# Shaping a nanobody against FliW

A tryptophan lies on one strand of FliW, a flagellar assembly factor from Deefgea, with other oily side chains nearby and two arginines on neighbouring loops. This was the site addressed by a 118-residue nanobody. All structures and changes in binding described here were computed predictions, unconfirmed by measurement.

The target, which may be one domain of the protein: MQVYPSRFGQIEVDPDTIIQFPLGIPGFEDCKNYKLLHEEKPDPKVLWLQSLDDAAVLFTLVETERLGLNYALTLSDEECQQIDLTTANDAKLFLILSRPEGQAISANTNAPLVINLQSRKGLQKLDVKADIVFRNT

The starting nanobody: QVQLQESGGGLVQAGGSLRLSCAASGYSLDSLDVGWYRQAPGKEREFVAAIFILGITMYADSVKGRFTISRDNAKNTVYLQMNSLKPEDTAVYYCAAWGGDGSSTDYWGQGTQVTVSS

In silico complex, binder last:
Amino acid sequence: MQVYPSRFGQIEVDPDTIIQFPLGIPGFEDCKNYKLLHEEKPDPKVLWLQSLDDAAVLFTLVETERLGLNYALTLSDEECQQIDLTTANDAKLFLILSRPEGQAISANTNAPLVINLQSRKGLQKLDVKADIVFRNT
Amino acid sequence: QVQLQESGGGLVQAGGSLRLSCAASGYSLDSLDVGWYRQAPGKEREFVAAIFILGITMYADSVKGRFTISRDNAKNTVYLQMNSLKPEDTAVYYCAAWGGDGSSTDYWGQGTQVTVSS
């Protein structure tokens, strides 16, 4: 266990649970190591991605499944190699939440985070379009 | 340009209550995550409570059940209701705000003193 500064004070982190973004997240390329945190509830609605390289960098996330979104993502061979993705079932998709001033909560549906839970590596894939057909049925 | 101002601190007897306010200007607090932190003399600053843009709240274990964080968007203000105060709650309390989209820009207030006498 190692101790890191975070938005929530000092947190103890098992090194085996650290999630790496080998190229960082766009705009935050110097932050490559993260801890995924969740509400202390039976069915947490959101997660937080806390940078271990900069305590001030914290992303609020929701799983795409919770929003009922369908993604037909194709990762390139290079992207799969970056996160050691060999089996599609190992990948989970998350959206970064924000609240633009004067607006409702929004999710960045065009740029999901793709995290390989087996390898504990992730990337942000840009310029993606979600299938929103579910919203009309 | 975001400015945060804490108020509501003071001297109170153990077992008493205080309500701290964090009022913002220059930006809407409902677009930010807001946290309360405290620092006692000779100690590190510690997390107390946070309220996130979705309305989810988190508390340090030392204050759970005694403190409540809330948001009043009409007044652009976040509150910390502190009940059953103990001498160990004595500290300067700071309000901080940050973006939920990974923004590295933090906004901090100047702090308000809370002193709990035994």
């Amino acid at each position: 266990m190692q101790v890191y500064p975070s938005r929530f004070g000092q947190i103890e982190v098992d090194p085996d649970t650290i999630i790496q973004f080998p190229l960082g997240i766009p705009g935050f390329e110097d932050c490559k190591n993260y801890k995924l945190l969740h509400e202390e509830k039976p069915d947490p609605k959101v997660l937080w991605l806390q940078s271990l390289d900069d305590a001030a960098v914290l992303f609020t996330l929701v799983e795409t499944e919770r929003l009922g979104l369908n993604y037909a993502l194709t990762l390139s061979d290079e992207e799969c190699q970056q996160i050691d993705l060999t089996t599609a079932n190992d990948a989970k998709l998350f959206l970064i939440l924000s609240r633009p001033e004067g607006q409702a909560i929004s999710a960045n549906t065009n740029a999901p985070l793709v995290i390989n839970l087996q390898s504990r590596k992730g990337l942000q894939k840009l310029d993606v379009k979600a299938d929103i057909v579910f919203r009309n049925t | 340009q975001v400015q945060l101002q804490e108020s509501g601190g003071g001297l109170v007897q153990a077992g008493g209550s205080l309500r701290l306010s964090c009022a913002a200007s220059g930006y809407s607090l409902d677009s930010l995550d807001v946290g309360w932190y405290r620092q006692a003399p000779g100690k590190e600053r510690e997390f107390v409570a946070a309220i996130f843009i979705l309305g989810i709240t988190m508390y340090a274990d030392s204050v759970k059940g005694r403190f409540t964080i809330s948001r009043d968007n009409a007044k652009n203000t976040v509150y910390l209701q502190m009940n059953s105060l103990k001498p160990e709650d004595t500290a300067v309390y700071y309000c901080a705000a940050w973006g939920g989209d990974g923004s590295s820009t933090d906004y901090w207030g100047q702090g308000t003193q809370v002193t709990v006498s035994s």

Numbering runs sequentially along each chain, with no antibody scheme. At the start, the binder's CDR1 met the target loop carrying R99 and E101, CDR2 covered the patch around target W48, and CDR3 touched target R7, L58 and T60. A script chose the swaps, all in the binder, and each variant was compared with the template, the best design so far.

## 1. L29I/V34M/G100A

This variant ranked about level with the template, which stayed in place. Positions 29 and 34 in CDR1 had no steady target contact before or after. In CDR3, G100 had made a backbone hydrogen bond to target T60, whereas alanine only grazed that area.

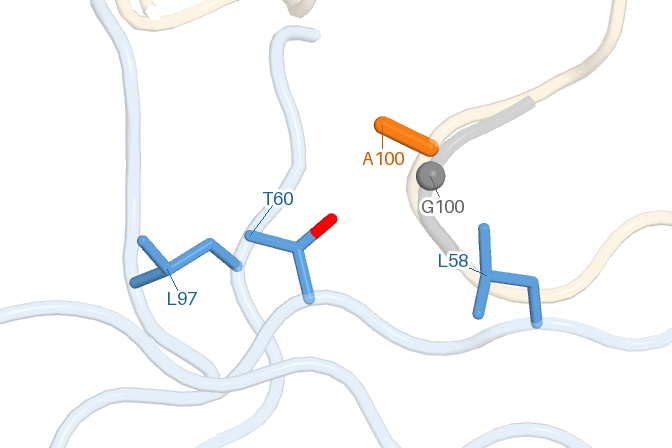
G100A beside target L58, T60 and L97, with the old side chain gray, the new one orange and target residues blue. These views use one predicted model apiece and draw its polar contacts as dashes; the text counts only contacts that most of the models share.

## 2. S28R/D30L/D106E

These swaps ranked far lower. In CDR1, R28 lost serine's contacts with target E101, despite the complementary charges. L30 still touched target R99, but leucine could not keep aspartate's salt bridge. E106 in CDR3 preserved its bridge to target R7, so the CDR1 losses seemed the likelier cause.

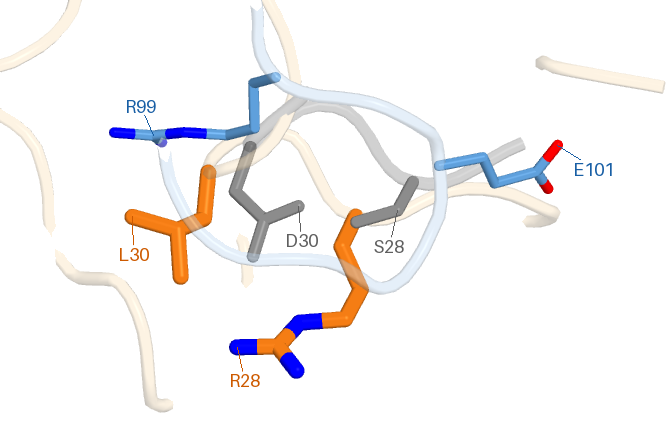
D30L and S28R with target R99 and E101.

## 3. D30Y/I56F

The pair ranked lower than the template. Y30 traded the salt bridge to target R99 for a hydrogen bond. In CDR2, F56 kept target V46 and W48 but lost E39, so the larger ring reached fewer partners than isoleucine had.

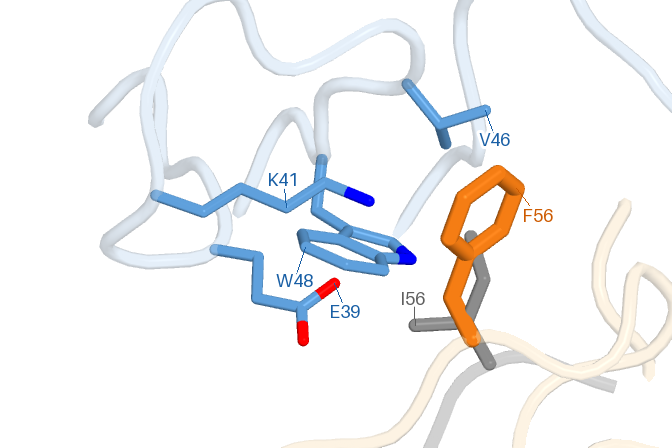
I56F with target E39, K41, V46 and W48.

## 4. I56K/W98Y/D101T

This combination ranked far lower, and its placement on the target was too uncertain to read contacts. It put a charge where I56 had lain against target V46 and W48, shrank the CDR3 ring beside target R7 and removed a CDR3 acid. Any of these could have contributed.

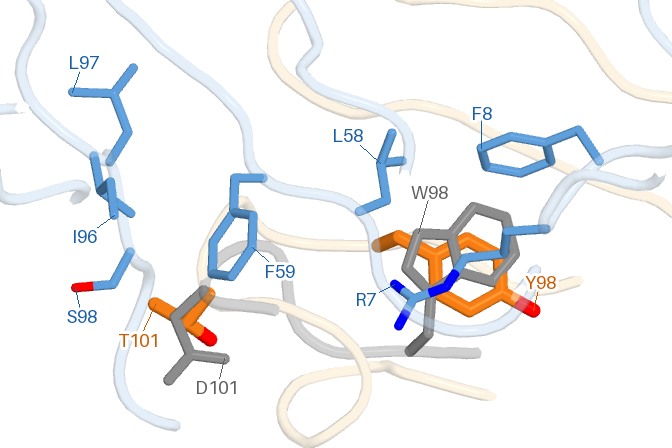
D101T and W98Y with target residues including R7, L58 and S98.

## 5. S28E/S31N/D106S

The result was a lower rank. E28 lost contact with target E101, perhaps through repulsion, although arginine had lost it too. N31 still leaned on target R99 without serine's hydrogen bond to its backbone. S106 reduced the salt bridge with target R7 to a hydrogen bond.

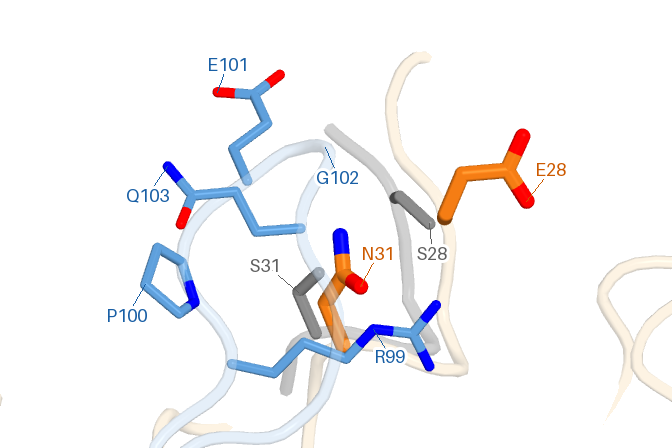
S31N and S28E beside the target loop from R99 to Q103.

## 6. D30S/S31Y/G100A

This variant ranked higher and became the template. S30 gave up the salt bridge, instead hydrogen bonding to target R99 through its backbone. The large ring of Y31 spread across target R99, E101 and G102 and hydrogen bonded to the G102 backbone. A100 kept the bond to target T60 and added another, unlike in variant 1. The wider loop coverage and extra bond plausibly outweighed the lost charge pair.

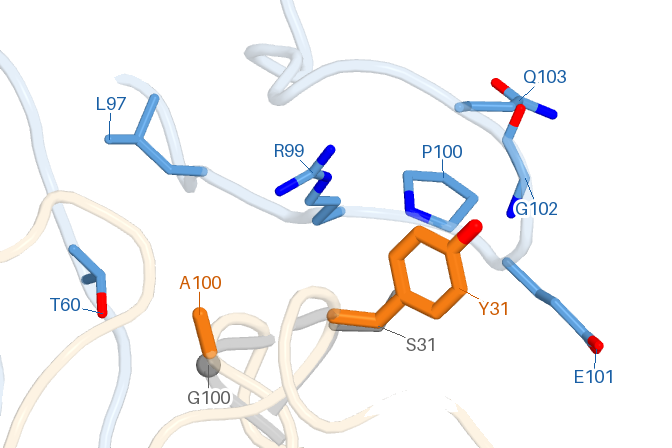
S31Y and G100A with target T60, L97 and the loop from R99 to Q103.

## 7. F52M/W98Y

Together these ranked lower. M52 in CDR2 still touched target F8 and W48, though without a flat aromatic face. Y98 kept target R7 and added A56. Elsewhere, binder D33 replaced D106 as the salt-bridge partner of R7, and binder A100 lost both bonds to target T60, suggesting a less favorable seating of CDR3.

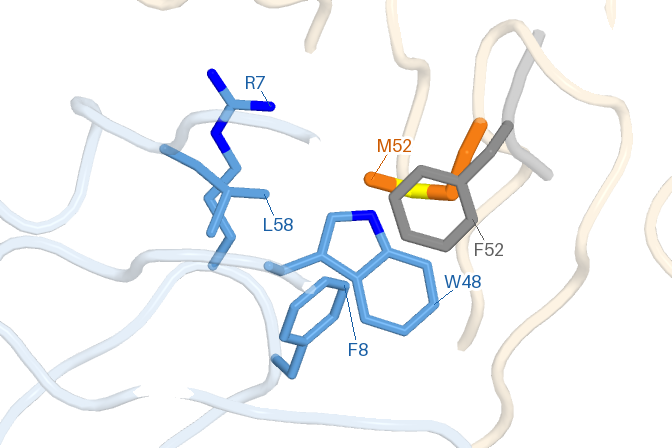
F52M with target R7, F8, W48 and L58.

## 8. S30D/Y31S/V34M

The rank went lower with these swaps. Restoring the original CDR1 pair removed tyrosine's broad contact, and D30 touched target R99 without recovering its salt bridge. Binder S31 and S28 regained hydrogen bonds to that loop, but A100 lost one to target T60. M34 again had no steady contact.

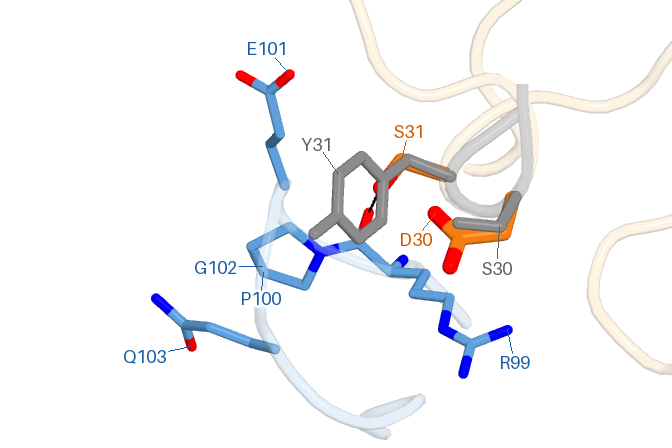
Y31S and S30D beside the target loop from R99 to Q103.

## 9. Y27K/M58Q

This pair ranked below the template. K27 in CDR1 touched target E101, as tyrosine had, but formed no salt bridge. Q58 in CDR2 stayed against target F8 and W48, where a polar amide probably suited the rings less well than methionine. Binder L54 also lost target V46, and A100 lost a bond to target T60.

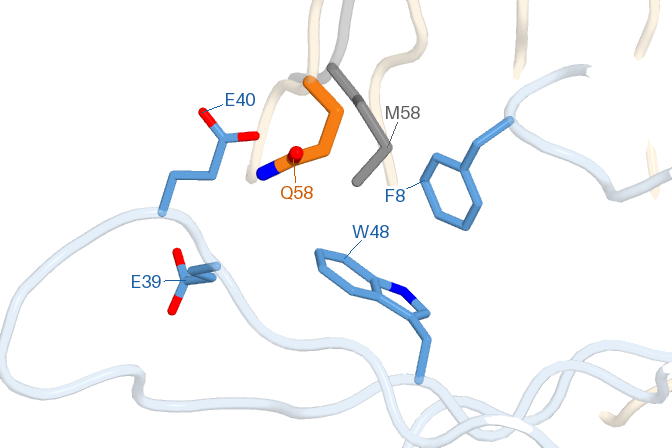
M58Q with target F8, E39, E40 and W48.

## 10. G99R/S104P

These two CDR3 swaps ranked higher and were carried forward. Binder position 99 only brushed target L58, whether glycine or arginine. P104 came lightly against target R7, F28, A56 and V57, where serine had made no steady contact. Such faint contacts explained little. Both swaps restrict backbone freedom, however, and may have steadied the loop.

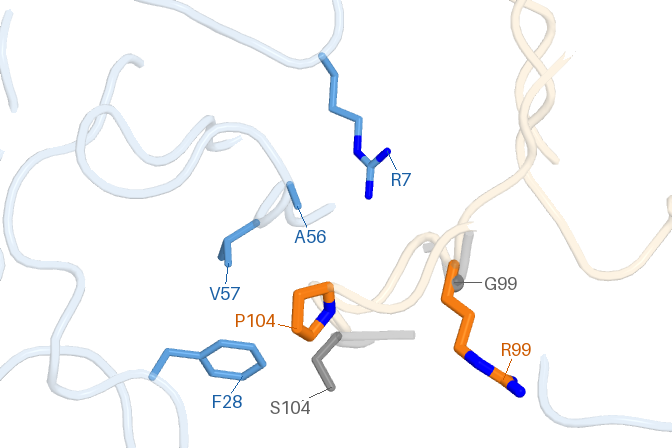
S104P and G99R with target R7, F28, A56 and V57.

## 11. D33N/F52Y/I56V

The trio ranked far lower. N33 in CDR1 grazed target T60 as aspartate had, Y52 kept target F8 and W48, and V56 kept target E39, V46 and W48. Unchanged partners left the drop unexplained, though a lost charge, a hydroxyl in an oily patch or a shorter side chain could each have mattered.

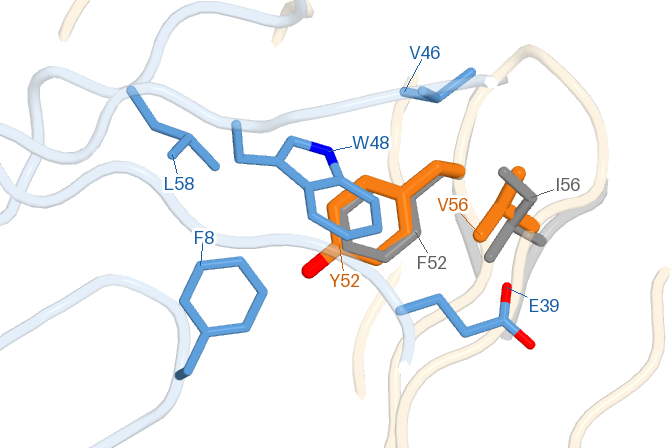
I56V and F52Y with target F8, E39, V46, W48 and L58.

## 12. Y31L/D101F

This variant ranked far lower and had no reliable bound model. Leucine lacked the ring and hydroxyl that Y31 had offered the target loop. Phenylalanine added bulk where binder D101 had rested on target S98. Variant 4, which also replaced D101, had been similarly hard to place, hinting that this aspartate mattered.

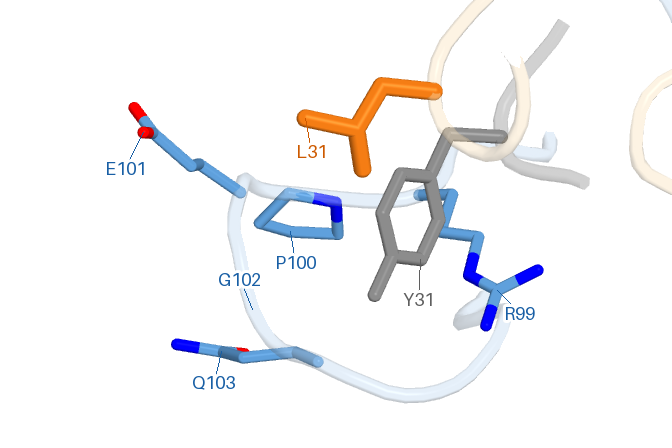
Y31L beside the target loop from R99 to Q103.

## 13. F52V/I53Y/G102M

These swaps ranked far below the template and left the binding orientation uncertain. Valine removed the ring against target F8 and W48, while tyrosine enlarged the CDR2 residue touching target I105. Methionine added a side chain where binder G102 had bonded to the backbone of target L58, possibly crowding a close approach.

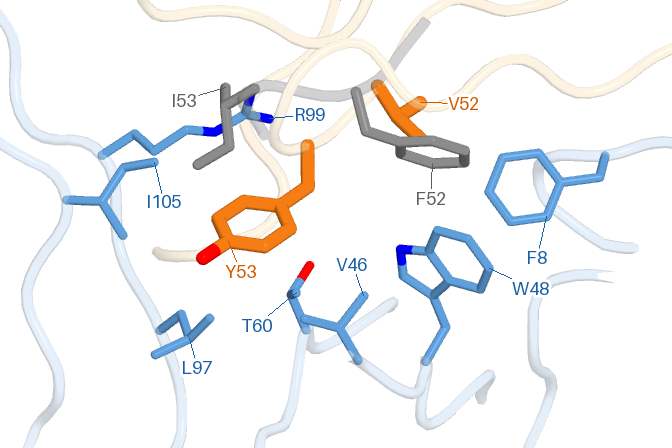
I53Y and F52V with target residues including F8, W48 and I105.

## 14. S30D/Y31S/S103D

A higher rank made this the new template. D30 recovered its salt bridge to target R99, along with packing and a backbone hydrogen bond, while S31 touched only R99. Binder S28 regained its bond to target E101, and P104 settled against target A56. D103 in CDR3, like serine, only skimmed target R7, F28 and A56.

The same CDR1 swaps had ranked lower in variant 8, where the bridge never formed. Their value apparently depended on the surrounding sequence, and the share due to D103 could not be separated.

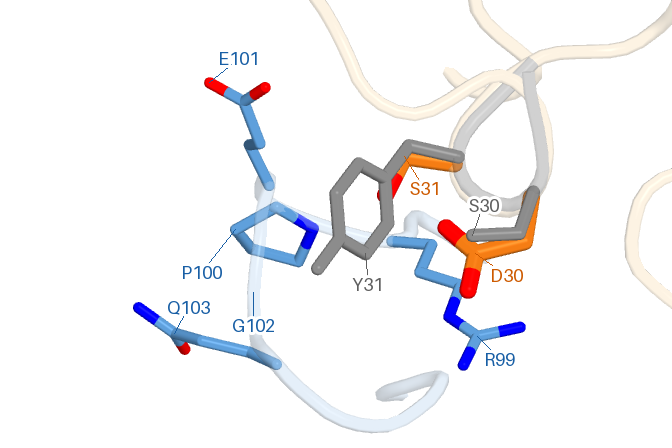
Y31S and S30D with target residues R99 to Q103.

## 15. D30S/I56S/R99G

This set ranked lower. S30 lost the salt bridge and scarcely reached target R99, with no Y31 to compensate as it may have in variant 6. S56 hydrogen bonded to target E39 but gave up V46. Returning binder position 99 to glycine left its faint contact with target L58 unchanged.

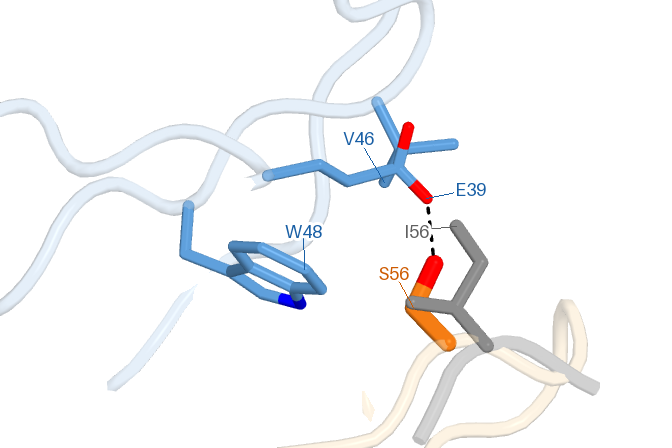
I56S with target E39, V46 and W48.

## The final design

Variant 14 was the overall best, ranking far higher than the start with a confidently predicted interface. Its net changes, G99R/G100A/S103D/S104P, all lay in CDR3.

Final sequence: QVQLQESGGGLVQAGGSLRLSCAASGYSLDSLDVGWYRQAPGKEREFVAAIFILGITMYADSVKGRFTISRDNAKNTVYLQMNSLKPEDTAVYYCAAWRADGDPTDYWGQGTQVTVSS

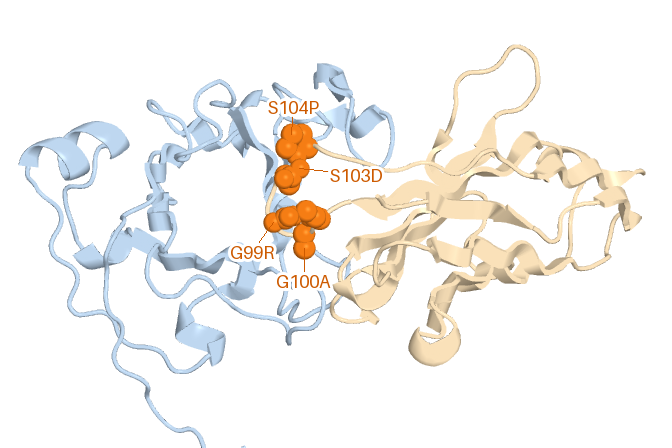
The final complex, with the target pale blue, the binder pale orange and side chains that differ from the start as orange spheres.

## What this target wants

The predictions favor hydrophobic cover for target F8, V46, W48, L97 and I105, supplied by binder F47, F52, I53, L54, I56 and M58. Every variant that altered 52, 53, 56 or 58 ranked lower, though always alongside other swaps.

The target's arginines appear to want acidic partners: binder D30 for R99, and D106 for R7, with W98 packed alongside. Binder Y27 and S28 attend to target E101. Serine at 30 with tyrosine at 31 offered another way to hold that loop.

In CDR3, the models favor small A100 and G102 bonding to the backbone of target T60 and L58, with D101 against target S98 and P104 against target A56. They argue against bulk at binder 101 or 102, charge at 28, resizing or adding polarity to the CDR2 hydrophobic residues, and giving up a salt bridge without gaining contact nearby.